Engineer: What is the target?

Analyst: The bacterial ribonuclease VapC. Our binder, a nanobody, sits on a largely helical surface and its adjoining loops. Every structure here, and every gain, loss or tie, is computed rather than measured.

Engineer: The target sequence is: MICIDTNVLVRYLVQDDPEQSVLANRLIDGLSAECPGFIALLTLAELVWVLRRAYGYRRELIQQALAAILTTVEFHIEDRPLALAALQAYENGCGDYADCLIVHGALRAGCETIYTFDRKAARHAGFRLLA

The starting nanobody, numbered sequentially along its chain, is: QVQLQESGGGLVQAGGSLRLSCAASGRTSSIHAMGWFRQAPGKEREFVATITRRFGITYYTDSVKGRFTISRDNAKNTVYLQMNSLKPDDTAVYYCAAREGGLQISEDAGDVDYWGQGTQVTVSS

Structure prediction before any mutation:
Amino acid sequence: MICIDTNVLVRYLVQDDPEQSVLANRLIDGLSAECPGFIALLTLAELVWVLRRAYGYRRELIQQALAAILTTVEFHIEDRPLALAALQAYENGCGDYADCLIVHGALRAGCETIYTFDRKAARHAGFRLLA
Amino acid sequence: QVQLQESGGGLVQAGGSLRLSCAASGRTSSIHAMGWFRQAPGKEREFVATITRRFGITYYTDSVKGRFTISRDNAKNTVYLQMNSLKPDDTAVYYCAAREGGLQISEDAGDVDYWGQGTQVTVSS
């Protein structure tokens, strides 16, 4: 099993570097059940941030990219159920994808409350503004 | 060299449906995205929809969202545009478009590397 970093996923998705995109294509297209690609939750959060800030991808395009990654059988996602729950929340308007991962990670861990200084985040269920 | 061949255009009544096809031939392995633009008489060519080769990411202009669906068959190097609930304002020549190389998804006709010859879609009231 091999690990796939954010930059490799970016090259594969965006195809913006002639040399690195070819290498990323070869690596990812060569994955199998015998040699799957590991993708960390942090990598997914970073990917979303890069696509938004560096490449200007809109939320709906990012949702499609995440859905495709999370349904690729050759990818071993660190916690696929958590990543999928966060995607559903992201589709329903829960903040950025990283925030959705934090929320669902906290719920999974049995947290009673999520404390924040962010007034907008404090409006969501399970959050409390720290004052 | 990539060649694009559209088919499926025609005359349809408002509220009706059409399905456009675009087959790519030649050196298709370099194609990153395929899609559709349209040009109504007296207007500039405008973006309609695109689909990427990797992950099948789709993007639509606002006026067609929910009515049009772009899809692909990678084995046949073909993209389809299913057009439902057609309006007279959808009347245009529809052009297949293809892009090599990767920047972000672009609505700009200037970023298109290959064009088809176009197919006429006419929606009567």

How do they meet?

Analyst: Mostly through the binder's CDR2, which lies against the target's Tyr12, Leu13, Asn25 and the helix around Gln64.

Engineer: The first trial changes binder isoleucine 57 to alanine and glycine 102 to leucine. What's that likely to do to binding?

Analyst: Likely diminish it, so we keep the starting design. There, Ile57 packs against the target's Gln64 and Ala65, while Gly102 in CDR3 grazes the Val14 to Asp16 loop. The variant has no reliable pose, and either lost packing or crowding could be responsible.

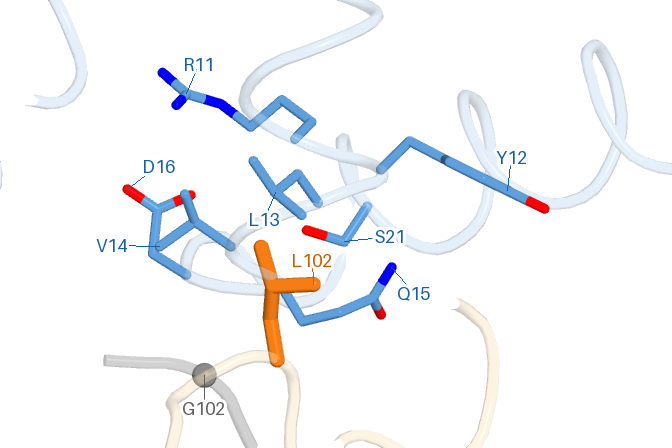
Glycine 102 to leucine, overlaid on the earlier pose near target Val14, Gln15 and Asp16, with the old residue gray, the new orange and the target blue. Each close-up shows one of several predicted models, with close polar atoms joined by dashes; the text counts only contacts that most of the models share.

Engineer: Will the target be bound less tightly after glycine 101 to tyrosine?

Analyst: No, more tightly, by prediction, making this the best design so far. Glycine only brushes the target's Gln15, whereas tyrosine reaches Pro18. Aromatic rings sit well against proline, which may explain the gain.

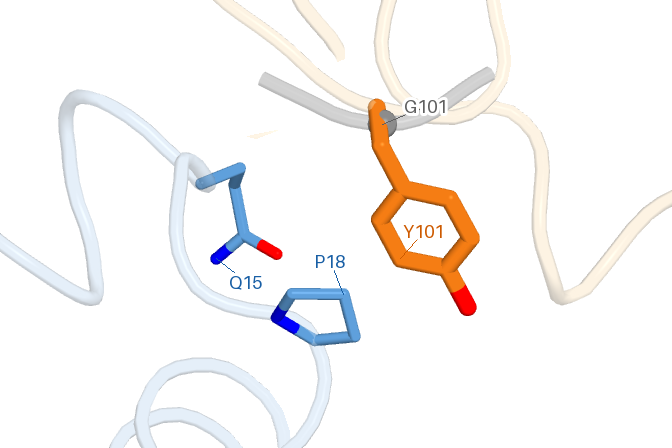
Glycine 101 to tyrosine, with target Gln15 and Pro18.

Engineer: Rate glycine 102 to glutamate as positive, negative or null for affinity.

Analyst: Strongly negative, most likely, so glycine stays. It now makes a backbone-to-backbone hydrogen bond with the target's Gln15, while the variant can't be placed with confidence. Such a close approach may leave no room for a side chain.

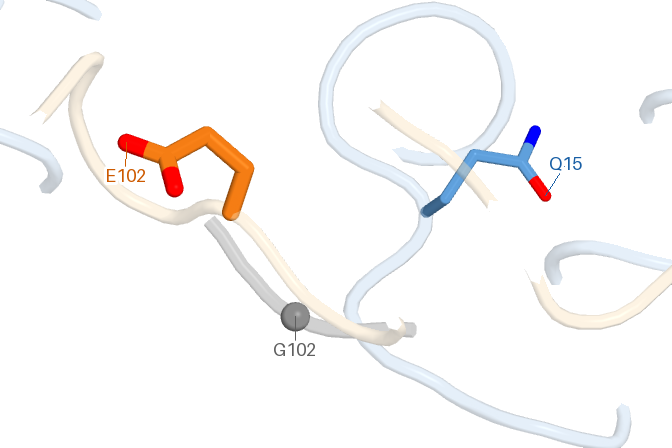
Glycine 102 to glutamate, with target Gln15.

Engineer: What's the verdict on arginine 54 to tyrosine with tyrosine 59 to serine?

Analyst: Unfavourable, with much weaker predicted binding, so both are dropped. Arg54 packs on the target's Tyr12, hydrogen-bonds to Asn25 and forms a salt bridge with Asp29. Tyr59 hydrogen-bonds to the target's Arg58 and rests on Leu61. No dependable pose emerges, and neither mutation can be blamed alone.

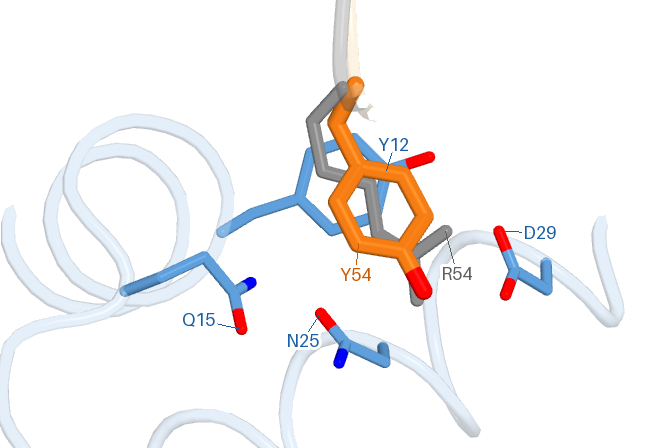
Arginine 54 to tyrosine, with target Tyr12, Asn25 and Asp29.

Engineer: What's tyrosine 59 to arginine likely to do?

Analyst: Likely weaken binding, so tyrosine stays. The model is too uncertain to show new contacts, but the mutation puts a positive charge where the ring meets the target's Arg58, so repulsion is plausible.

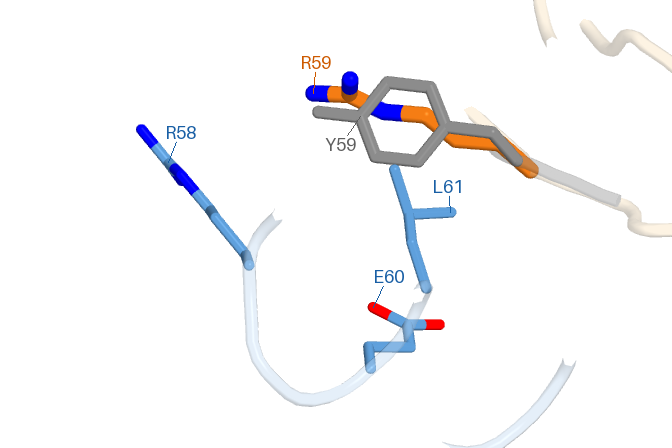
Tyrosine 59 to arginine, with target Arg58, Glu60 and Leu61.

Engineer: Does the grip loosen after tyrosine 59 to valine with glutamine 104 to leucine?

Analyst: No, it's predicted to be about equally tight, and neither is kept. Valine loses the target's Arg58 and only skims Leu61. Leucine gives up glutamine's hydrogen bond to the target's Leu13 backbone and finds no lasting partner. The contacts don't explain the tie, though those lost may be dispensable.

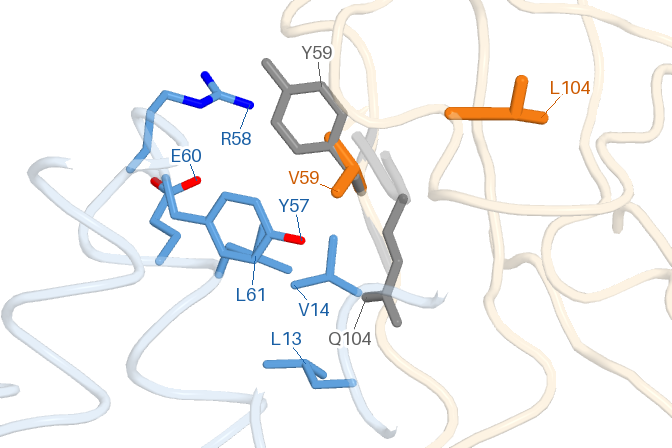
Tyrosine 59 to valine and glutamine 104 to leucine, with target Leu13, Arg58 and Leu61.

Engineer: How would you rate phenylalanine 55 to tyrosine with isoleucine 57 to valine?

Analyst: Very negative for affinity, most likely, so both are discarded. Phe55 nestles among the target's Tyr12, Leu13, Ala68, Ile69 and Phe75. A hydroxyl may be costly to bury there, and valine offers the neighbouring helix less surface. Without a trustworthy pose or separate mutations, the blame is unresolved.

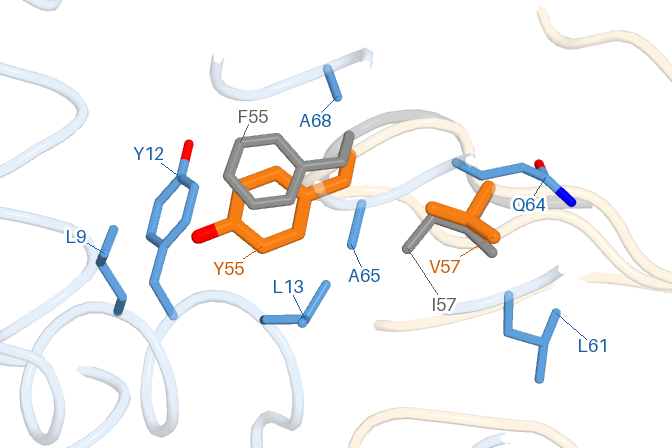
Phenylalanine 55 to tyrosine and isoleucine 57 to valine, overlaid on the earlier pose near target Tyr12, Leu13, Ala65 and Ala68.

Engineer: And the verdict on leucine 103 to glycine with glutamine 104 to phenylalanine?

Analyst: Favourable: predicted binding improves, and both carry forward. Position 103 trades packing on the target's Tyr55 for a backbone hydrogen bond with Val14. Phe104 replaces glutamine's hydrogen bond with packing on the target's Leu13, Val14, Leu51, Tyr57 and Ala65, and its backbone bonds to Tyr57. Glycine's flexibility may help the ring reach this hydrophobic patch, but the credit can't be divided.

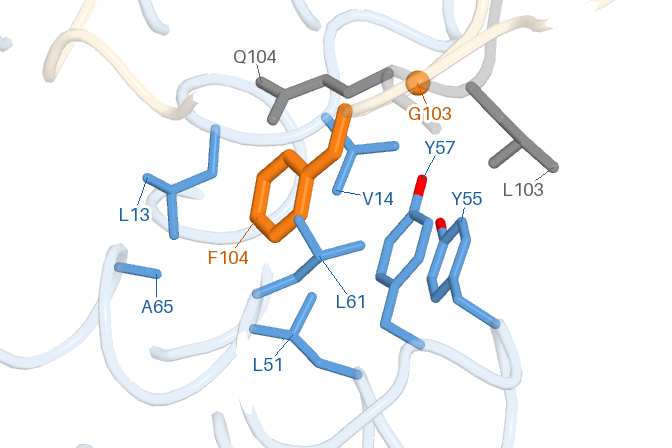
Leucine 103 to glycine and glutamine 104 to phenylalanine, with target Leu13, Val14, Tyr55 and Tyr57.

Engineer: What's tyrosine 59 to arginine likely to do on this new background?

Analyst: Likely diminish binding again, so it's dropped. Both side chains pack on the target's Leu61. Binder Arg54 regains its hydrogen bond to Asn25, but Phe104 loses the target's Val14. That loss may contribute, as may the added charge.

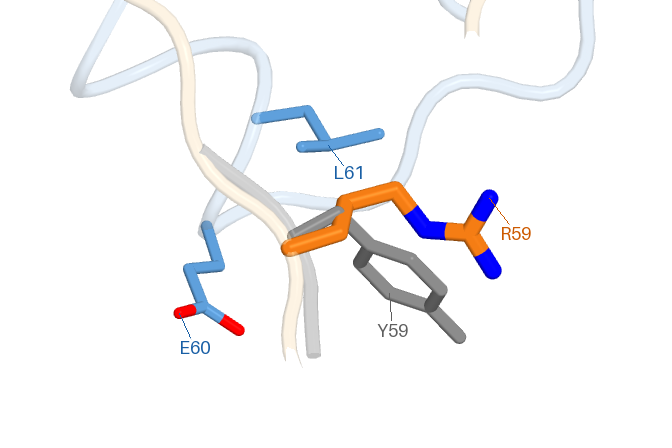
Tyrosine 59 to arginine, with target Glu60 and Leu61.

Engineer: Will the target be held less tightly after threonine 58 to leucine?

Analyst: No, about equally tightly in the prediction, and threonine stays. Leucine loses the side-chain hydrogen bond to the target's Gln64 but keeps the backbone one, which may matter more. Here too, binder Arg54 regains its bond to Asn25.

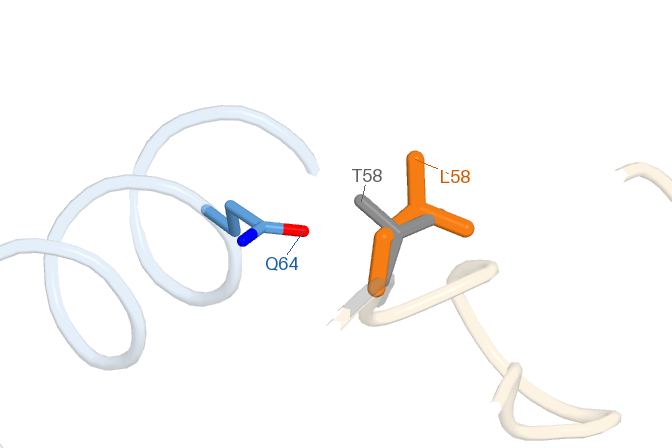
Threonine 58 to leucine, with target Gln64.

Engineer: Rate phenylalanine 55 to glycine for affinity.

Analyst: Sharply negative, most likely, so phenylalanine remains. Glycine removes the ring from the hydrophobic pocket between the target's Tyr12 and Phe75, and no convincing pose survives. As a lone mutation, it suggests that this ring anchors the binder.

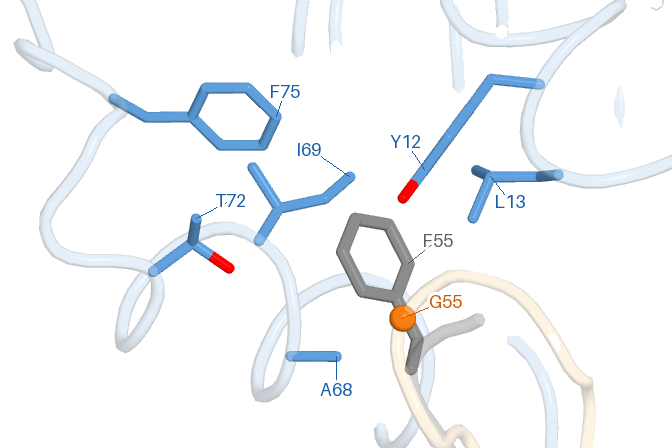
Phenylalanine 55 to glycine, with target Tyr12, Leu13, Ala68, Ile69 and Phe75.

Engineer: What's the verdict on arginine 54 to asparagine?

Analyst: Favourable, with stronger predicted binding, and it becomes the best design so far. The salt bridge to the target's Asp29 goes, but asparagine still packs on Tyr12 and hydrogen-bonds to both its backbone and Asn25. A short amide may fit better than a long, mobile arginine. The gain comes despite binder Gly103 losing its bond to Val14 and Phe104 losing the target's Ala65.

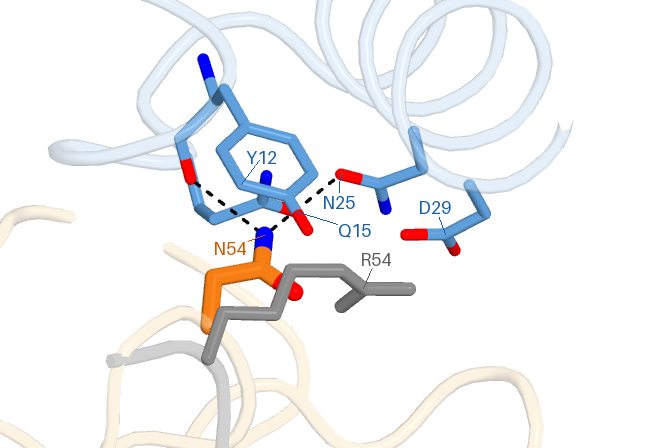
Arginine 54 to asparagine, with target Tyr12, Asn25 and Asp29.

Engineer: What are arginine 99 to tyrosine and isoleucine 105 to phenylalanine likely to do?

Analyst: Likely enhance binding, so both are kept. Neither residue at 99 touches the target consistently. Phe105 keeps isoleucine's packing on the target's Leu61 and adds Tyr57. Binder Phe104 leaves the target's Leu13 and Tyr57 for Gln15, to which binder His32 now hydrogen-bonds. The new aromatic contact is a plausible cause, though Tyr99 could help indirectly.

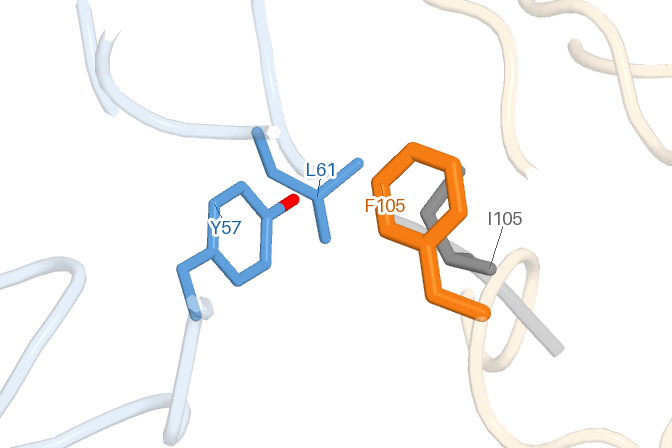
Isoleucine 105 to phenylalanine, with target Tyr57 and Leu61.

Engineer: Is the target bound less tightly after isoleucine 57 to valine alone?

Analyst: Yes, less tightly, as modelled, so isoleucine stays. Both pack on the target's Gln64 and Ala65, but valine touches Leu61 instead of Leu13. Isoleucine's extra carbon probably fills the space better.

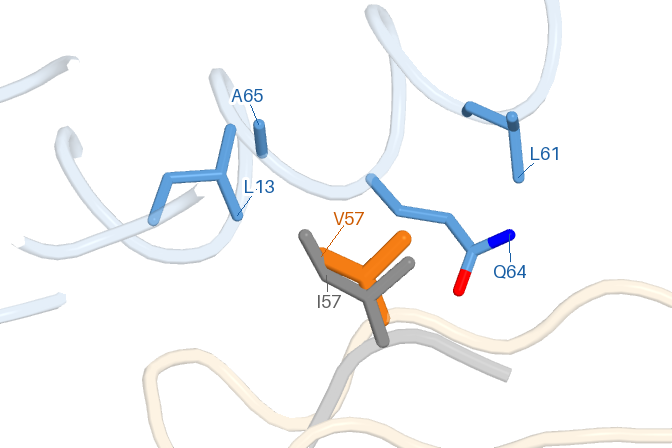
Isoleucine 57 to valine, with target Leu13, Leu61, Gln64 and Ala65.

Engineer: Is tyrosine 101 to phenylalanine positive, negative or null for affinity?

Analyst: Null, most likely, and tyrosine is retained. The hydrogen bond to the target's Asp16 backbone disappears, while packing on Asp16, Asp17 and Pro18 persists. The ring seems to do the work.

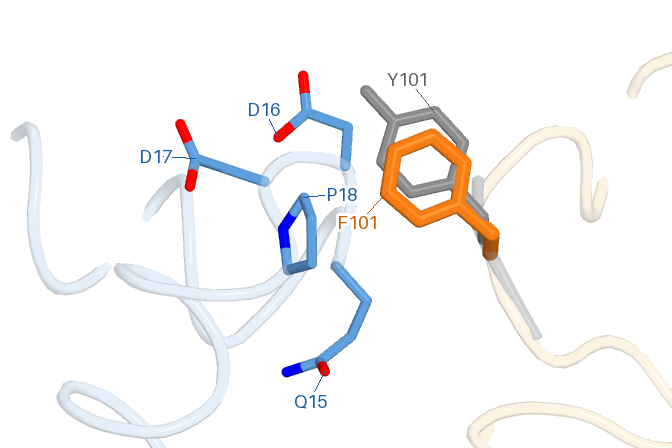
Tyrosine 101 to phenylalanine, with target Asp16, Asp17 and Pro18.

Engineer: Which design is best overall?

Analyst: The one carrying Asn54, Tyr99, Tyr101, Gly103, Phe104 and Phe105. Its modelled interface is confident, and it's predicted to bind far better than the start.

Its sequence is: QVQLQESGGGLVQAGGSLRLSCAASGRTSSIHAMGWFRQAPGKEREFVATITRNFGITYYTDSVKGRFTISRDNAKNTVYLQMNSLKPDDTAVYYCAAYEYGGFFSEDAGDVDYWGQGTQVTVSS

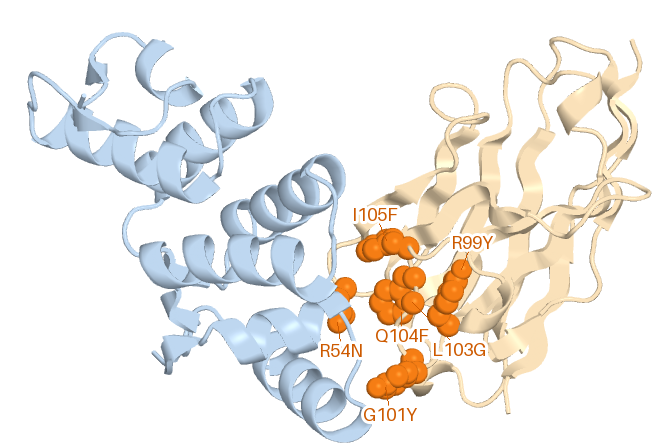
The final complex, with the target pale blue, the binder pale orange and side chains that differ from the start as orange spheres.

Engineer: So what does this target want from a binder?

Analyst: In CDR2, the predictions favor Phe55 in the target's hydrophobic pocket, Ile57 reaching Leu13, and a short amide at 54 bonding to Tyr12 and Asn25. Position 58 seems to work mainly through its backbone.

In CDR3, they favor an aromatic ring at 101 against the target's Pro18, and glycine at 102 for the close approach to Gln15. Phenylalanines at 104 and 105 cover the target's Val14, Tyr57 and Leu61, although they're supported only alongside Gly103 and Tyr99, respectively.

They argue against removing the ring at binder position 55, shortening 57, placing arginine at 59, or putting glutamate, and perhaps any bulky side chain, at 102.